# Side-chain changes in an antibody Fv directed at a DUF47 domain-containing protein

The target, a DUF47 domain-containing protein, has the sequence: MKLSLVPRERRFYDLFKQQGQLVSETLTELSKSLLEGRSRHPRLRDLEHRCDDVTHEIYELVNRTFVAPMESEDILLLASTVDDVVDLAEEVGDKMELYRVTEVTEPAKAFGECLAEAGIELARALEDLESFNELEARRLEIHRLENEGDRISREALGAMFEGNGLSAAHLIKWKDLYDLLEETMDTCEHVANVLETISIKNA

The starting antibody Fv is: VH: QVQLVQSGAEVKKPGASVKVSCKAFGYTFIFHDIHWVRQAPGQGLEWVGWIYPNDGNTNYAQKFQGRVTMTRDTSISTAYMELSRLRSDDTAVYYCARFSEFPDAPGGFAYWGQGTMVTVSS VL: DIQMTQSPSSVSASVGDRVTIACRASQSRIYYFNWYQQRPGKAPQLLIYAATSLHSGVPSRFSGSGSGTDFTLTINSLQPEDFATYYCQQDYRLIATFGGGTKLEIK

The two are predicted to dock like this:
């Protein structure tokens, strides 16, 4: 006799896989926007709304599930932290549109590529949530990408204050955008750290 | 249901231009790039470029720079690819394609037009 | 531009056989890596996305593997409908690139 009496356990894993797909798609779309020098905000907002719907479904499933595959607090933290990555990426797109960005700095383009790579790693980690397959390697790669992002933004910010003829508005705009990119990557790393904690608890 | 419907076959002489249309259905047209891919008879797939319908931004394969122009009309959800100074080796089926999106396979060209045969002969 | 080298260019096989198709990228940096099936006179159909994930409705006899520069499509227990041409494709920095194709023919 198979023990298949807990179908909602499978549903949690499916929903987290869906969140991961949305993170990867969103961060790839953000990277395209930065490479083009144009905001893709309408698409990013659509992705944010879709991720919010999946996150809400996870919250509802927690409330209805008697036996979850992991602690409810961990499920809620993972779901909300993943959702925050998408929210922040949408905010970058919103700010690019608001500030009428038409020329993106080379450091911001490079930062966007790091974010897209982090999104791919997160999607794989969330797809493999049941097994934690290769989680440590993925977490280390996301940590490396976070370190690279910090280096990029630190160098870019320093270089901006050496420049002549840059307006205060230009400096404020790019300082704000770099801070938001950094927060997005920090949140990607936070997801990876939450996953590591979950894996230790469920080993 | 996402669908891409292309204009009909074209026969052109060398040196002419051709403009192929791709009408999109079943999704928000401005959200997704439209890619163009061609295939000469008996040959493989060759990427031509893409257009982002929201703002009309384009990216062309280096081979087609200077000969291809991609445009769109968002009021009728239609993308266009125009290829100028046609040569006999431009004879191919021209496809428009779009990447998949969540909840389907995110990434990869999941949606293709039926193809438009363009024949260039003297 | 990134180049995609696909091998073999053709393969003959019988129904029930196992077939492996290889694809090599000229650079290791890849956002997405995909496989397509194309039947004569038809548009290509997405088979595998993100190197290893089956597109909706694709039979489990298809599998993708690989990372970095080397990728493989495997078809277990060939069926009559599997005789087609197969393409790999990647995108990186807004550019999509296809492999040269592999024609799978019935022996």
């Amino acid at each position: 006799m198979k023990l298949s009496l807990v179908p909602r356990e499978r549903r949690f894993y499916d929903l987290f896989k869906q969140q991961g797909q949305l993170v990867s798609e969103t961060l790839t779309e953000l990277s395209k926007s930065l490479l083009e020098g144009r905001s893709r905000h309408p698409r990013l907002r659509d992705l944010e709304h879709r991720c919010d719907d999946v996150t809400h479904e996870i919250y509802e499933l927690v409330n209805r599930t008697f036996v979850a595959p992991m602690e409810s607090e961990d499920i809620l933290l993972l779901a909300s932290t993943v959702d925050d990555v998408v929210d922040l990426a949408e905010e970058v797109g919103d700010k690019m549109e608001l500030y009428r960005v038409t020329e993106v700095t080379e450091p911001a383009k490079a930062f966007g590529e790091c974010l897209a790579e982090a999104g791919i790693e997160l999607a794989r980690a969330l797809e493999d949530l049941e097994s934690f397959n290769e989680l440590e390697a993925r977490r280390l790669e996301i940590h490396r990408l976070e370190n690279e992002g910090d280096r990029i933004s630190r160098e870019a910010l320093g270089a901006m204050f050496e420049g002549n003829g840059l307006s205060a508005a230009h400096l404020i705009k790019w300082k704000d955008l770099y801070d938001l990119l950094e927060e997005t990557m920090d949140t990607c790393e936070h997801v990876a750290n939450v996953l590591e904690t979950i894996s230790i608890k469920n080993a | 249901q996402v669908q891409l419907v292309q204009s009909g076959a074209e026969v052109k002489k060398p040196g002419a231009s051709v403009k192929v249309s791709c009408k999109a259905f079943g999704y928000t047209f401005i959200f997704h790039d439209i890619h163009w891919v061609r295939q000469a008879p008996g040959q493989g797939l060759e990427w031509v470029g893409w257009i982002y319908p929201n703002d009309g931004n384009t990216n062309y394969a280096q081979k087609f720079q200077g000969r291809v122009t991609m445009t769109r009309d968002t009021s009728i959800s239609t993308a266009y690819m125009e290829l100028s100074r046609l040569r006999s080796d431009d004879t191919a089926v021209y496809y428009c394609a779009r990447f998949s999106e969540f909840p389907d396979a995110p990434g990869g060209f999941a949606y293709w037009g039926q193809g438009t045969m363009v024949t260039v002969s003297s | 531009d990134i180049q995609m080298t696909q091998s073999p260019s053709s393969v003959s096989a019988s129904v029930g056989d196992r077939v492996t198709i290889a694809c090599r990228a000229s650079q290791s940096r890849i956002y997405y890596f995909n496989w397509y099936q194309q039947r004569p006179g038809k548009a290509p159909q997405l088979l595998i996305y993100a190197a290893t994930s089956l597109h909706s409705g694709v039979p489990s006899r298809f599998s993708g593997s690989g990372s970095g520069t080397d990728f493989t499509l495997t078809i277990n227990s060939l069926q009559p409908e599997d005789f087609a041409t197969y393409y790999c494709q990647q995108d990186y920095r807004l550019i999509a690139t296809f492999g040269g194709g592999t024609k799978l023919e019935i022996k």

The site is a largely helical surface rich in charged residues. At the start, the heavy chain faces target Glu36, Arg38, Arg40 and Arg43, while the light chain reaches Glu113, Glu117 and Arg124. Numbering runs sequentially along each chain, and antibody residues are labelled heavy-chain or light-chain; the others belong to the target. Every structure and binding effect described here is computed rather than measured.

## Step 1: light-chain alanine 51 to glycine and threonine 52 to serine

Under these CDR-L2 changes, the interface is predicted to become stronger, and both enter the running best. Light-chain Gly51 gives up a marginal contact with Arg124, while light-chain Ser52 keeps threonine's hydrogen bond to it. Elsewhere, light-chain Tyr31 gains contact with Ile120, but light-chain Arg29 loses its salt bridge to Glu117. These mixed shifts do not clearly explain the gain.

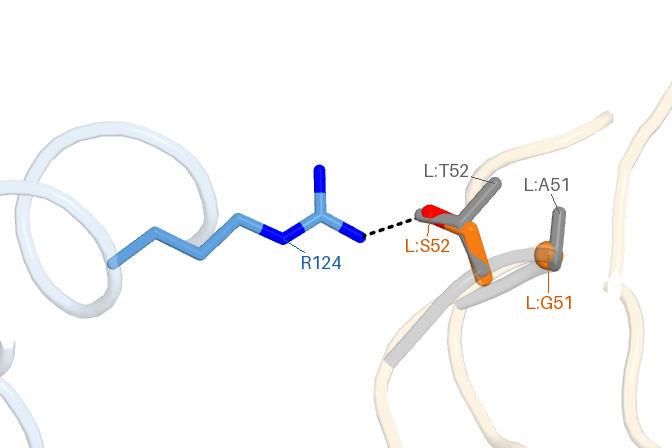
Light-chain alanine 51 to glycine and threonine 52 to serine near Arg124, with the old binder laid onto the new pose, old side chains gray, new ones orange and target residues blue. In every panel, a dashed line is a polar contact in that particular model; the text follows the consensus of the predictions, so the two can differ.

## Step 2: heavy-chain phenylalanine 31 to tryptophan, light-chain alanine 50 to valine

Incorporating this pair is expected to reduce affinity, so it is dropped. Heavy-chain Trp31, in CDR-H1, covers Pro42, Arg43 and Asp46 just as phenylalanine does. Light-chain Val50 loses alanine's contact with Ile120 and its backbone hydrogen bond to Arg124, suggesting that a branched side chain fits poorly there.

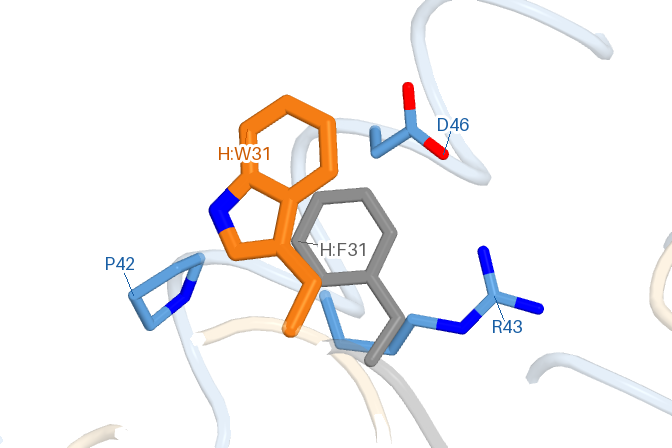
Heavy-chain phenylalanine 31 to tryptophan, with Pro42, Arg43 and Asp46.

## Step 3: heavy-chain tyrosine 52 to phenylalanine

As a result of this CDR-H2 change, predicted affinity decreases, and tyrosine stays. Both rings lie against Arg40, so the contacts offer no explanation, although the hydroxyl may suit such polar surroundings.

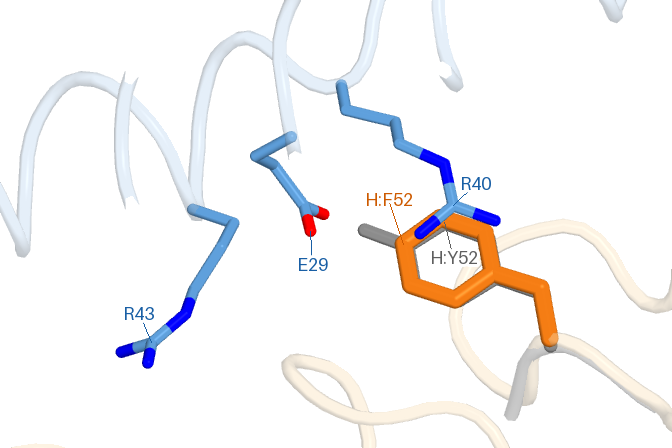
Heavy-chain tyrosine 52 to phenylalanine, with Glu29, Arg40 and Arg43.

## Step 4: heavy-chain asparagine 57 to aspartate, light-chain serine 53 to aspartate

With these two acids, the modelled interface becomes far weaker, and neither is kept. Heavy-chain Asn57 hydrogen-bonds to Glu36, whereas aspartate confronts it with a like charge. Light-chain Asp53 turns a hydrogen bond with Arg124 into a salt bridge but sits near Glu127. Repulsion at either site could outweigh that attraction.

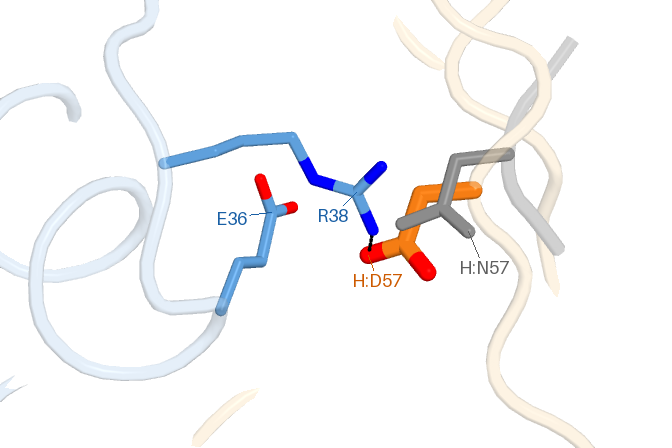
Heavy-chain asparagine 57 to aspartate, with Glu36 and Arg38.

## Step 5: heavy-chain aspartate 55 to glycine and phenylalanine 102 to leucine

Incorporating both is predicted to reduce affinity sharply, leaving the running best unchanged. Heavy-chain Gly55 removes a charge near Glu36 but forfeits the salt bridge to Arg38, a plausible cost. In CDR-H3, heavy-chain Leu102 still meets Gln18 and Leu22 and adds Gln21, while its backbone hydrogen bond moves from Glu25 to Arg50.

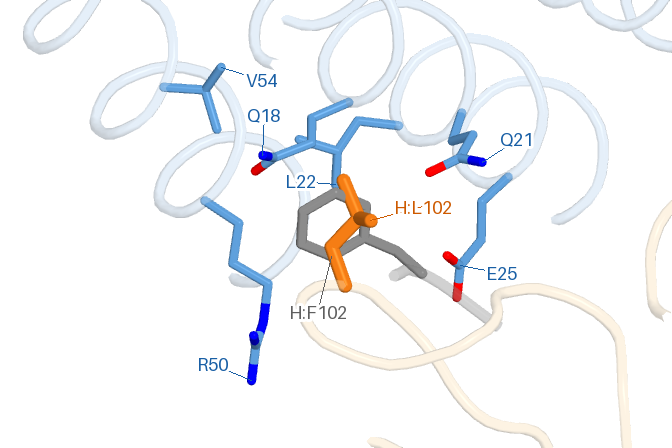
Heavy-chain phenylalanine 102 to leucine, with Gln18, Gln21, Leu22, Glu25 and Arg50.

## Step 6: heavy-chain aspartate 104 to valine, light-chain arginine 29 to asparagine

As a result of these changes, computed affinity increases, and both are carried forward. Heavy-chain Asp104 has no stable partner, whereas valine rests on Ile120 and Ala123, a nonpolar patch suited to its methyl groups. In CDR-L1, light-chain Asn29 exchanges a salt bridge with Glu113 for a hydrogen bond to Glu117.

The rest of CDR-H3 also resettles: heavy-chain Phe102 leaves Gln18, Leu22 and Glu25 for Gln21, and heavy-chain Ala105 gains a backbone hydrogen bond to Ser24. The hydrophobic contact may contribute, but neither change is tested alone.

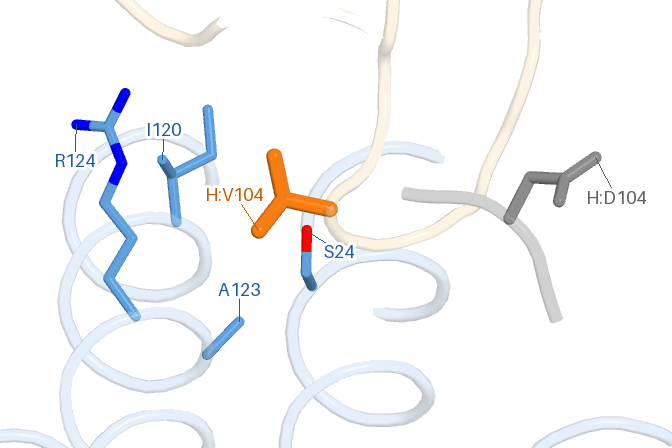
Heavy-chain aspartate 104 to valine near Ser24, Ile120 and Ala123, with the old binder laid onto the new pose.

## Step 7: heavy-chain aspartate 55 to glutamate, light-chain serine 53 to aspartate

Under this pair, the interface is expected to become much weaker, and the running best stands. Heavy-chain Asp55 pairs with Arg38, and light-chain Ser53 hydrogen-bonds to Arg124. The variant cannot be placed reliably on the target, so the fate of those bonds is unknown.

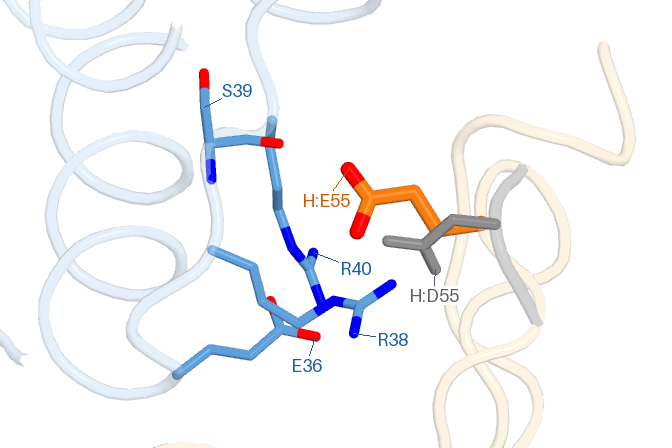
Heavy-chain aspartate 55 to glutamate, laid onto the earlier pose near Glu36, Arg38 and Arg40.

## Step 8: heavy-chain aspartate 33 to asparagine, light-chain asparagine 29 to serine

Incorporating these changes greatly reduces predicted affinity, and both are discarded. Heavy-chain Asp33, in CDR-H1, forms salt bridges with Lys32 and Arg40; the neutral amide manages only a hydrogen bond to Arg40. Light-chain Ser29 scarcely reaches Glu117, and the whole pose shifts, possibly because both attachments loosen together.

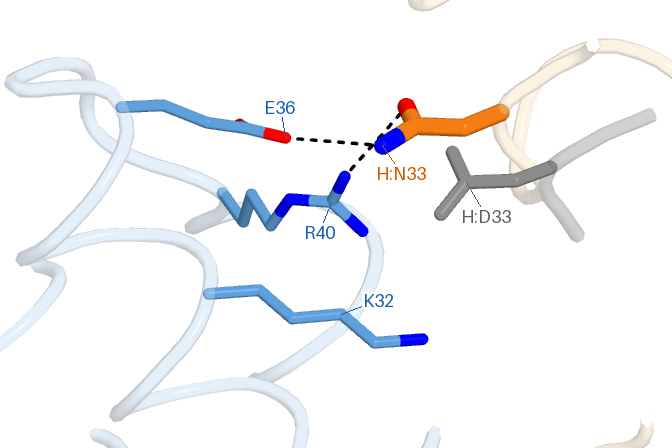
Heavy-chain aspartate 33 to asparagine, with Lys32, Glu36 and Arg40.

## Step 9: heavy-chain proline 106 to alanine, light-chain asparagine 29 to arginine

After these changes, modelled affinity roughly holds, and the running best is retained. Heavy-chain Ala106 loses proline's contact with Thr28 and only grazes Ile120. Light-chain Arg29 replaces the hydrogen bond to Glu117 with a salt bridge. The effects may cancel, or both may be small.

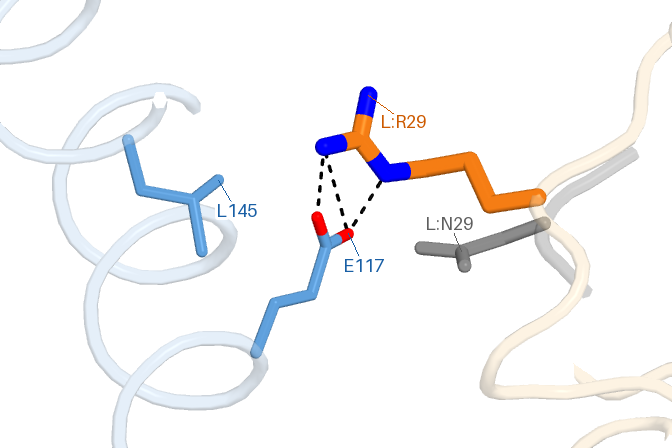
Light-chain asparagine 29 to arginine, with Glu117 and Leu145.

## Step 10: heavy-chain aspartate 33 to tryptophan, light-chain alanine 50 to glutamate

Under these changes, the predicted interface becomes far weaker, and neither is adopted. No dependable pose emerges to show why. Tryptophan cannot reproduce the salt bridges to Lys32 and Arg40, and light-chain Glu50 might disturb the backbone hydrogen bond to Arg124.

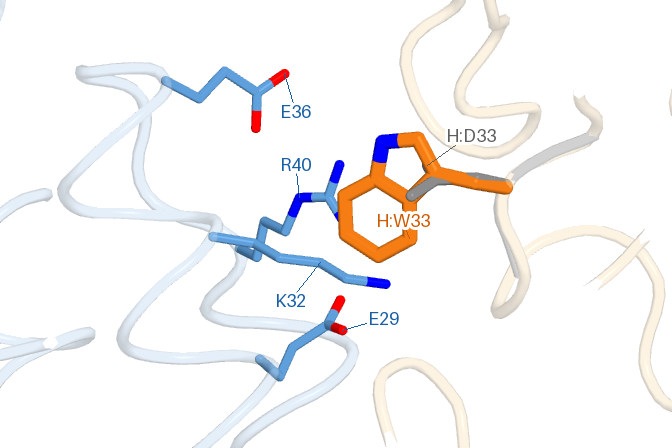
Heavy-chain aspartate 33 to tryptophan, laid onto the earlier pose near Lys32, Glu36 and Arg40.

## Step 11: heavy-chain tyrosine 52 to glutamine

Incorporating glutamine is expected to reduce affinity severely, so tyrosine remains. The variant's placement is uncertain, but a flexible amide probably cannot replace the flat ring against Arg40. Given the smaller loss with phenylalanine, both ring and hydroxyl appear useful.

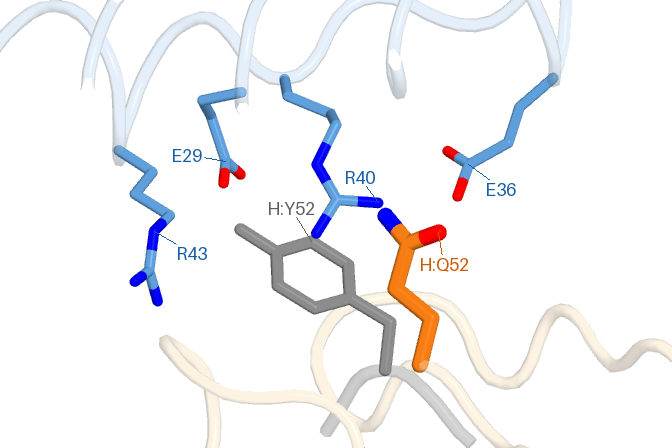
Heavy-chain tyrosine 52 to glutamine, with Glu29, Glu36, Arg40 and Arg43.

## Step 12: heavy-chain asparagine 54 to glutamate

As a result of this CDR-H2 change, predicted affinity increases, and glutamate joins the running best. Asparagine only brushes Pro42, whereas the longer side chain lies against it. Heavy-chain Glu101 also gains a salt bridge to Arg43. Since the new glutamate forms no salt bridge itself, its reach may matter more than its charge.

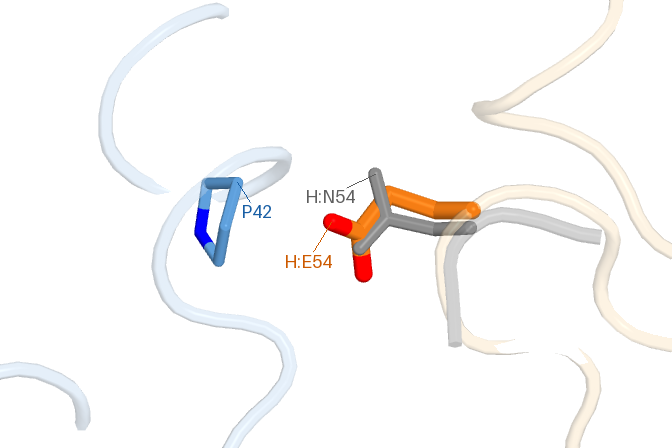
Heavy-chain asparagine 54 to glutamate, with Pro42.

## Step 13: heavy-chain asparagine 57 to aspartate

Under this change alone, the computed interface becomes far weaker, and asparagine is kept. Its hydrogen bond, now to Arg38, gives way to a salt bridge, but the added charge again lies near Glu36. CDR-H3 also loses contacts with Lys17, Gln21 and Glu127. Repulsion seems to outweigh the new pairing, and this change could account for the loss in step 4.

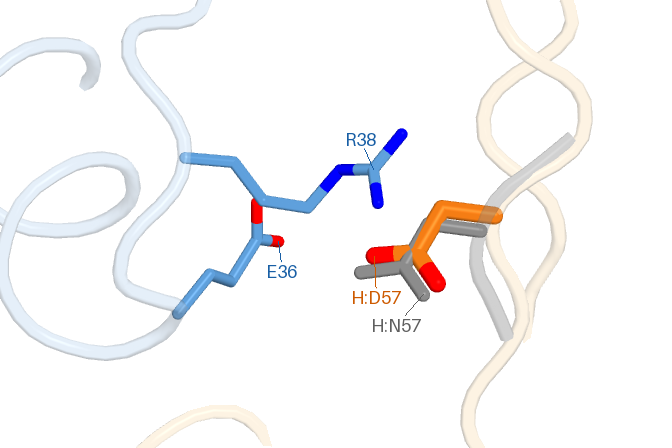
Heavy-chain asparagine 57 to aspartate, with Glu36 and Arg38.

## Step 14: heavy-chain proline 106 to alanine, light-chain asparagine 29 to arginine

Incorporating this pair into the updated running best leaves predicted affinity about the same, and it is set aside. Light-chain Arg29 now forms salt bridges with both Glu113 and Glu117. Heavy-chain Ala106 trades Thr28 for Ile120, while heavy-chain Val104 loses Ile120 and heavy-chain Ala105 loses a backbone hydrogen bond to Thr28. These losses may offset the extra charge pairing.

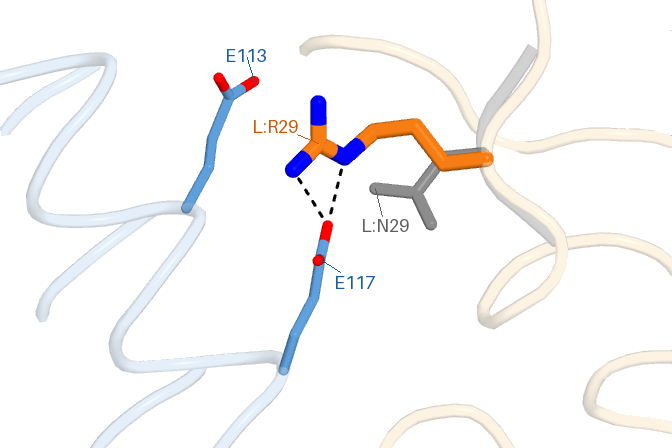
Light-chain asparagine 29 to arginine, with Glu113 and Glu117.

## Step 15: heavy-chain phenylalanine 31 to tyrosine, light-chain alanine 50 to tyrosine

As a result of the two tyrosines, expected affinity decreases, and neither is retained. Heavy-chain Tyr31 keeps the same partners, and light-chain Tyr50 adds contact with Ile120 and a hydrogen bond to Ser24. However, heavy-chain Glu54 leaves Pro42 and the CDR-H3 contacts rearrange, so the added bulk may exact a cost elsewhere.

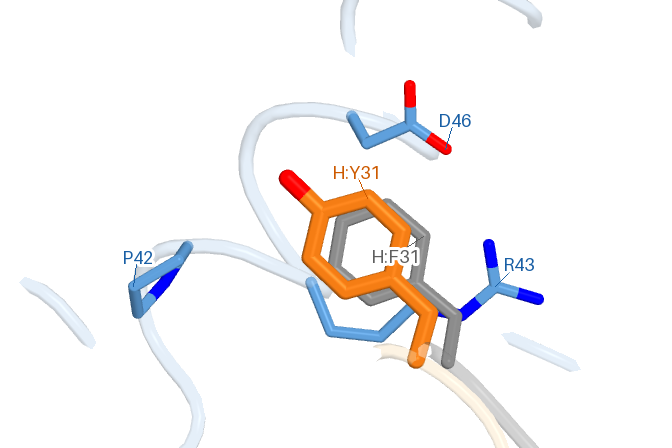
Heavy-chain phenylalanine 31 to tyrosine, with Pro42, Arg43 and Asp46.

## Step 16: heavy-chain glutamate 54 to aspartate and proline 106 to valine

Under these changes, the interface is predicted to weaken, and both are dropped. Heavy-chain Asp54 keeps the charge but, like asparagine, hardly reaches Pro42, consistent with a need for length. Heavy-chain Val106 keeps Thr28 and adds Ile120, yet neighbouring CDR-H3 residues lose contact with Ala123 and a backbone hydrogen bond to Thr28.

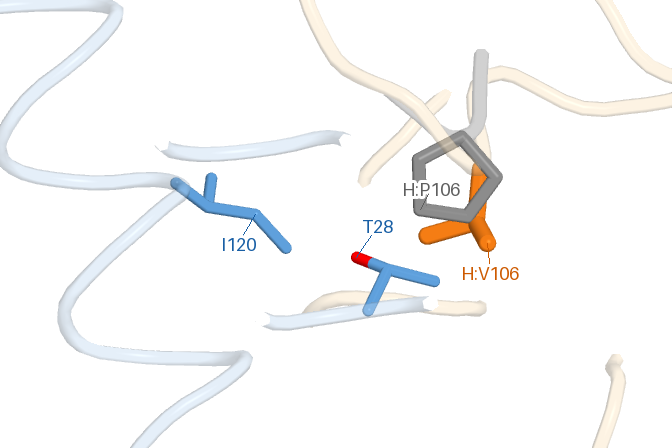
Heavy-chain proline 106 to valine, with Thr28 and Ile120.

## The resulting design and the target's preferences

The best design overall comes from step 12 and is predicted to bind far better than the start. It carries heavy-chain Glu54 and Val104 with light-chain Asn29, Gly51 and Ser52.

Its sequence is: VH: QVQLVQSGAEVKKPGASVKVSCKAFGYTFIFHDIHWVRQAPGQGLEWVGWIYPEDGNTNYAQKFQGRVTMTRDTSISTAYMELSRLRSDDTAVYYCARFSEFPVAPGGFAYWGQGTMVTVSS VL: DIQMTQSPSSVSASVGDRVTIACRASQSNIYYFNWYQQRPGKAPQLLIYAGSSLHSGVPSRFSGSGSGTDFTLTINSLQPEDFATYYCQQDYRLIATFGGGTKLEIK

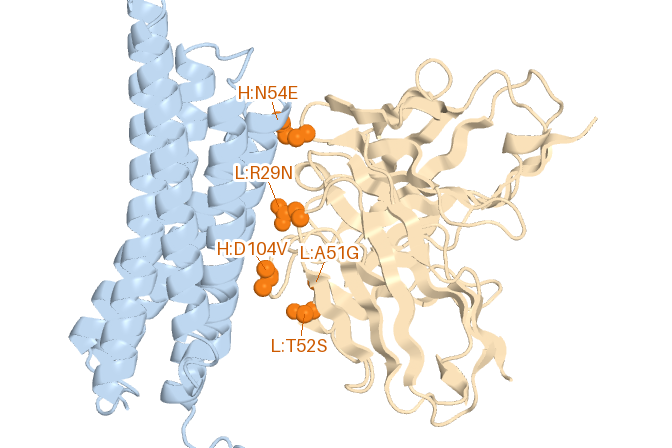
The final complex, with the target pale blue, the binder pale orange and side chains that differ from the start as orange spheres.

Single changes give the clearest guidance. The predictions favor heavy-chain Tyr52 against Arg40, the long heavy-chain Glu54 against Pro42, and neutral heavy-chain Asn57 beside Glu36 and Arg38.

Paired changes suggest, less firmly, short acids at heavy-chain 33 and 55 for Lys32, Arg40 and Arg38, phenylalanine at heavy-chain 31, and a nonpolar side chain at heavy-chain 104 for Ile120 and Ala123. Small, uncharged residues are favored at light-chain 50 to 53 beside Arg124, while light-chain 29 appears to accept asparagine or arginine.

The predictions disfavor new acids next to target glutamates, even where an arginine offers a salt bridge, and larger side chains whose local gains come at the expense of contacts elsewhere.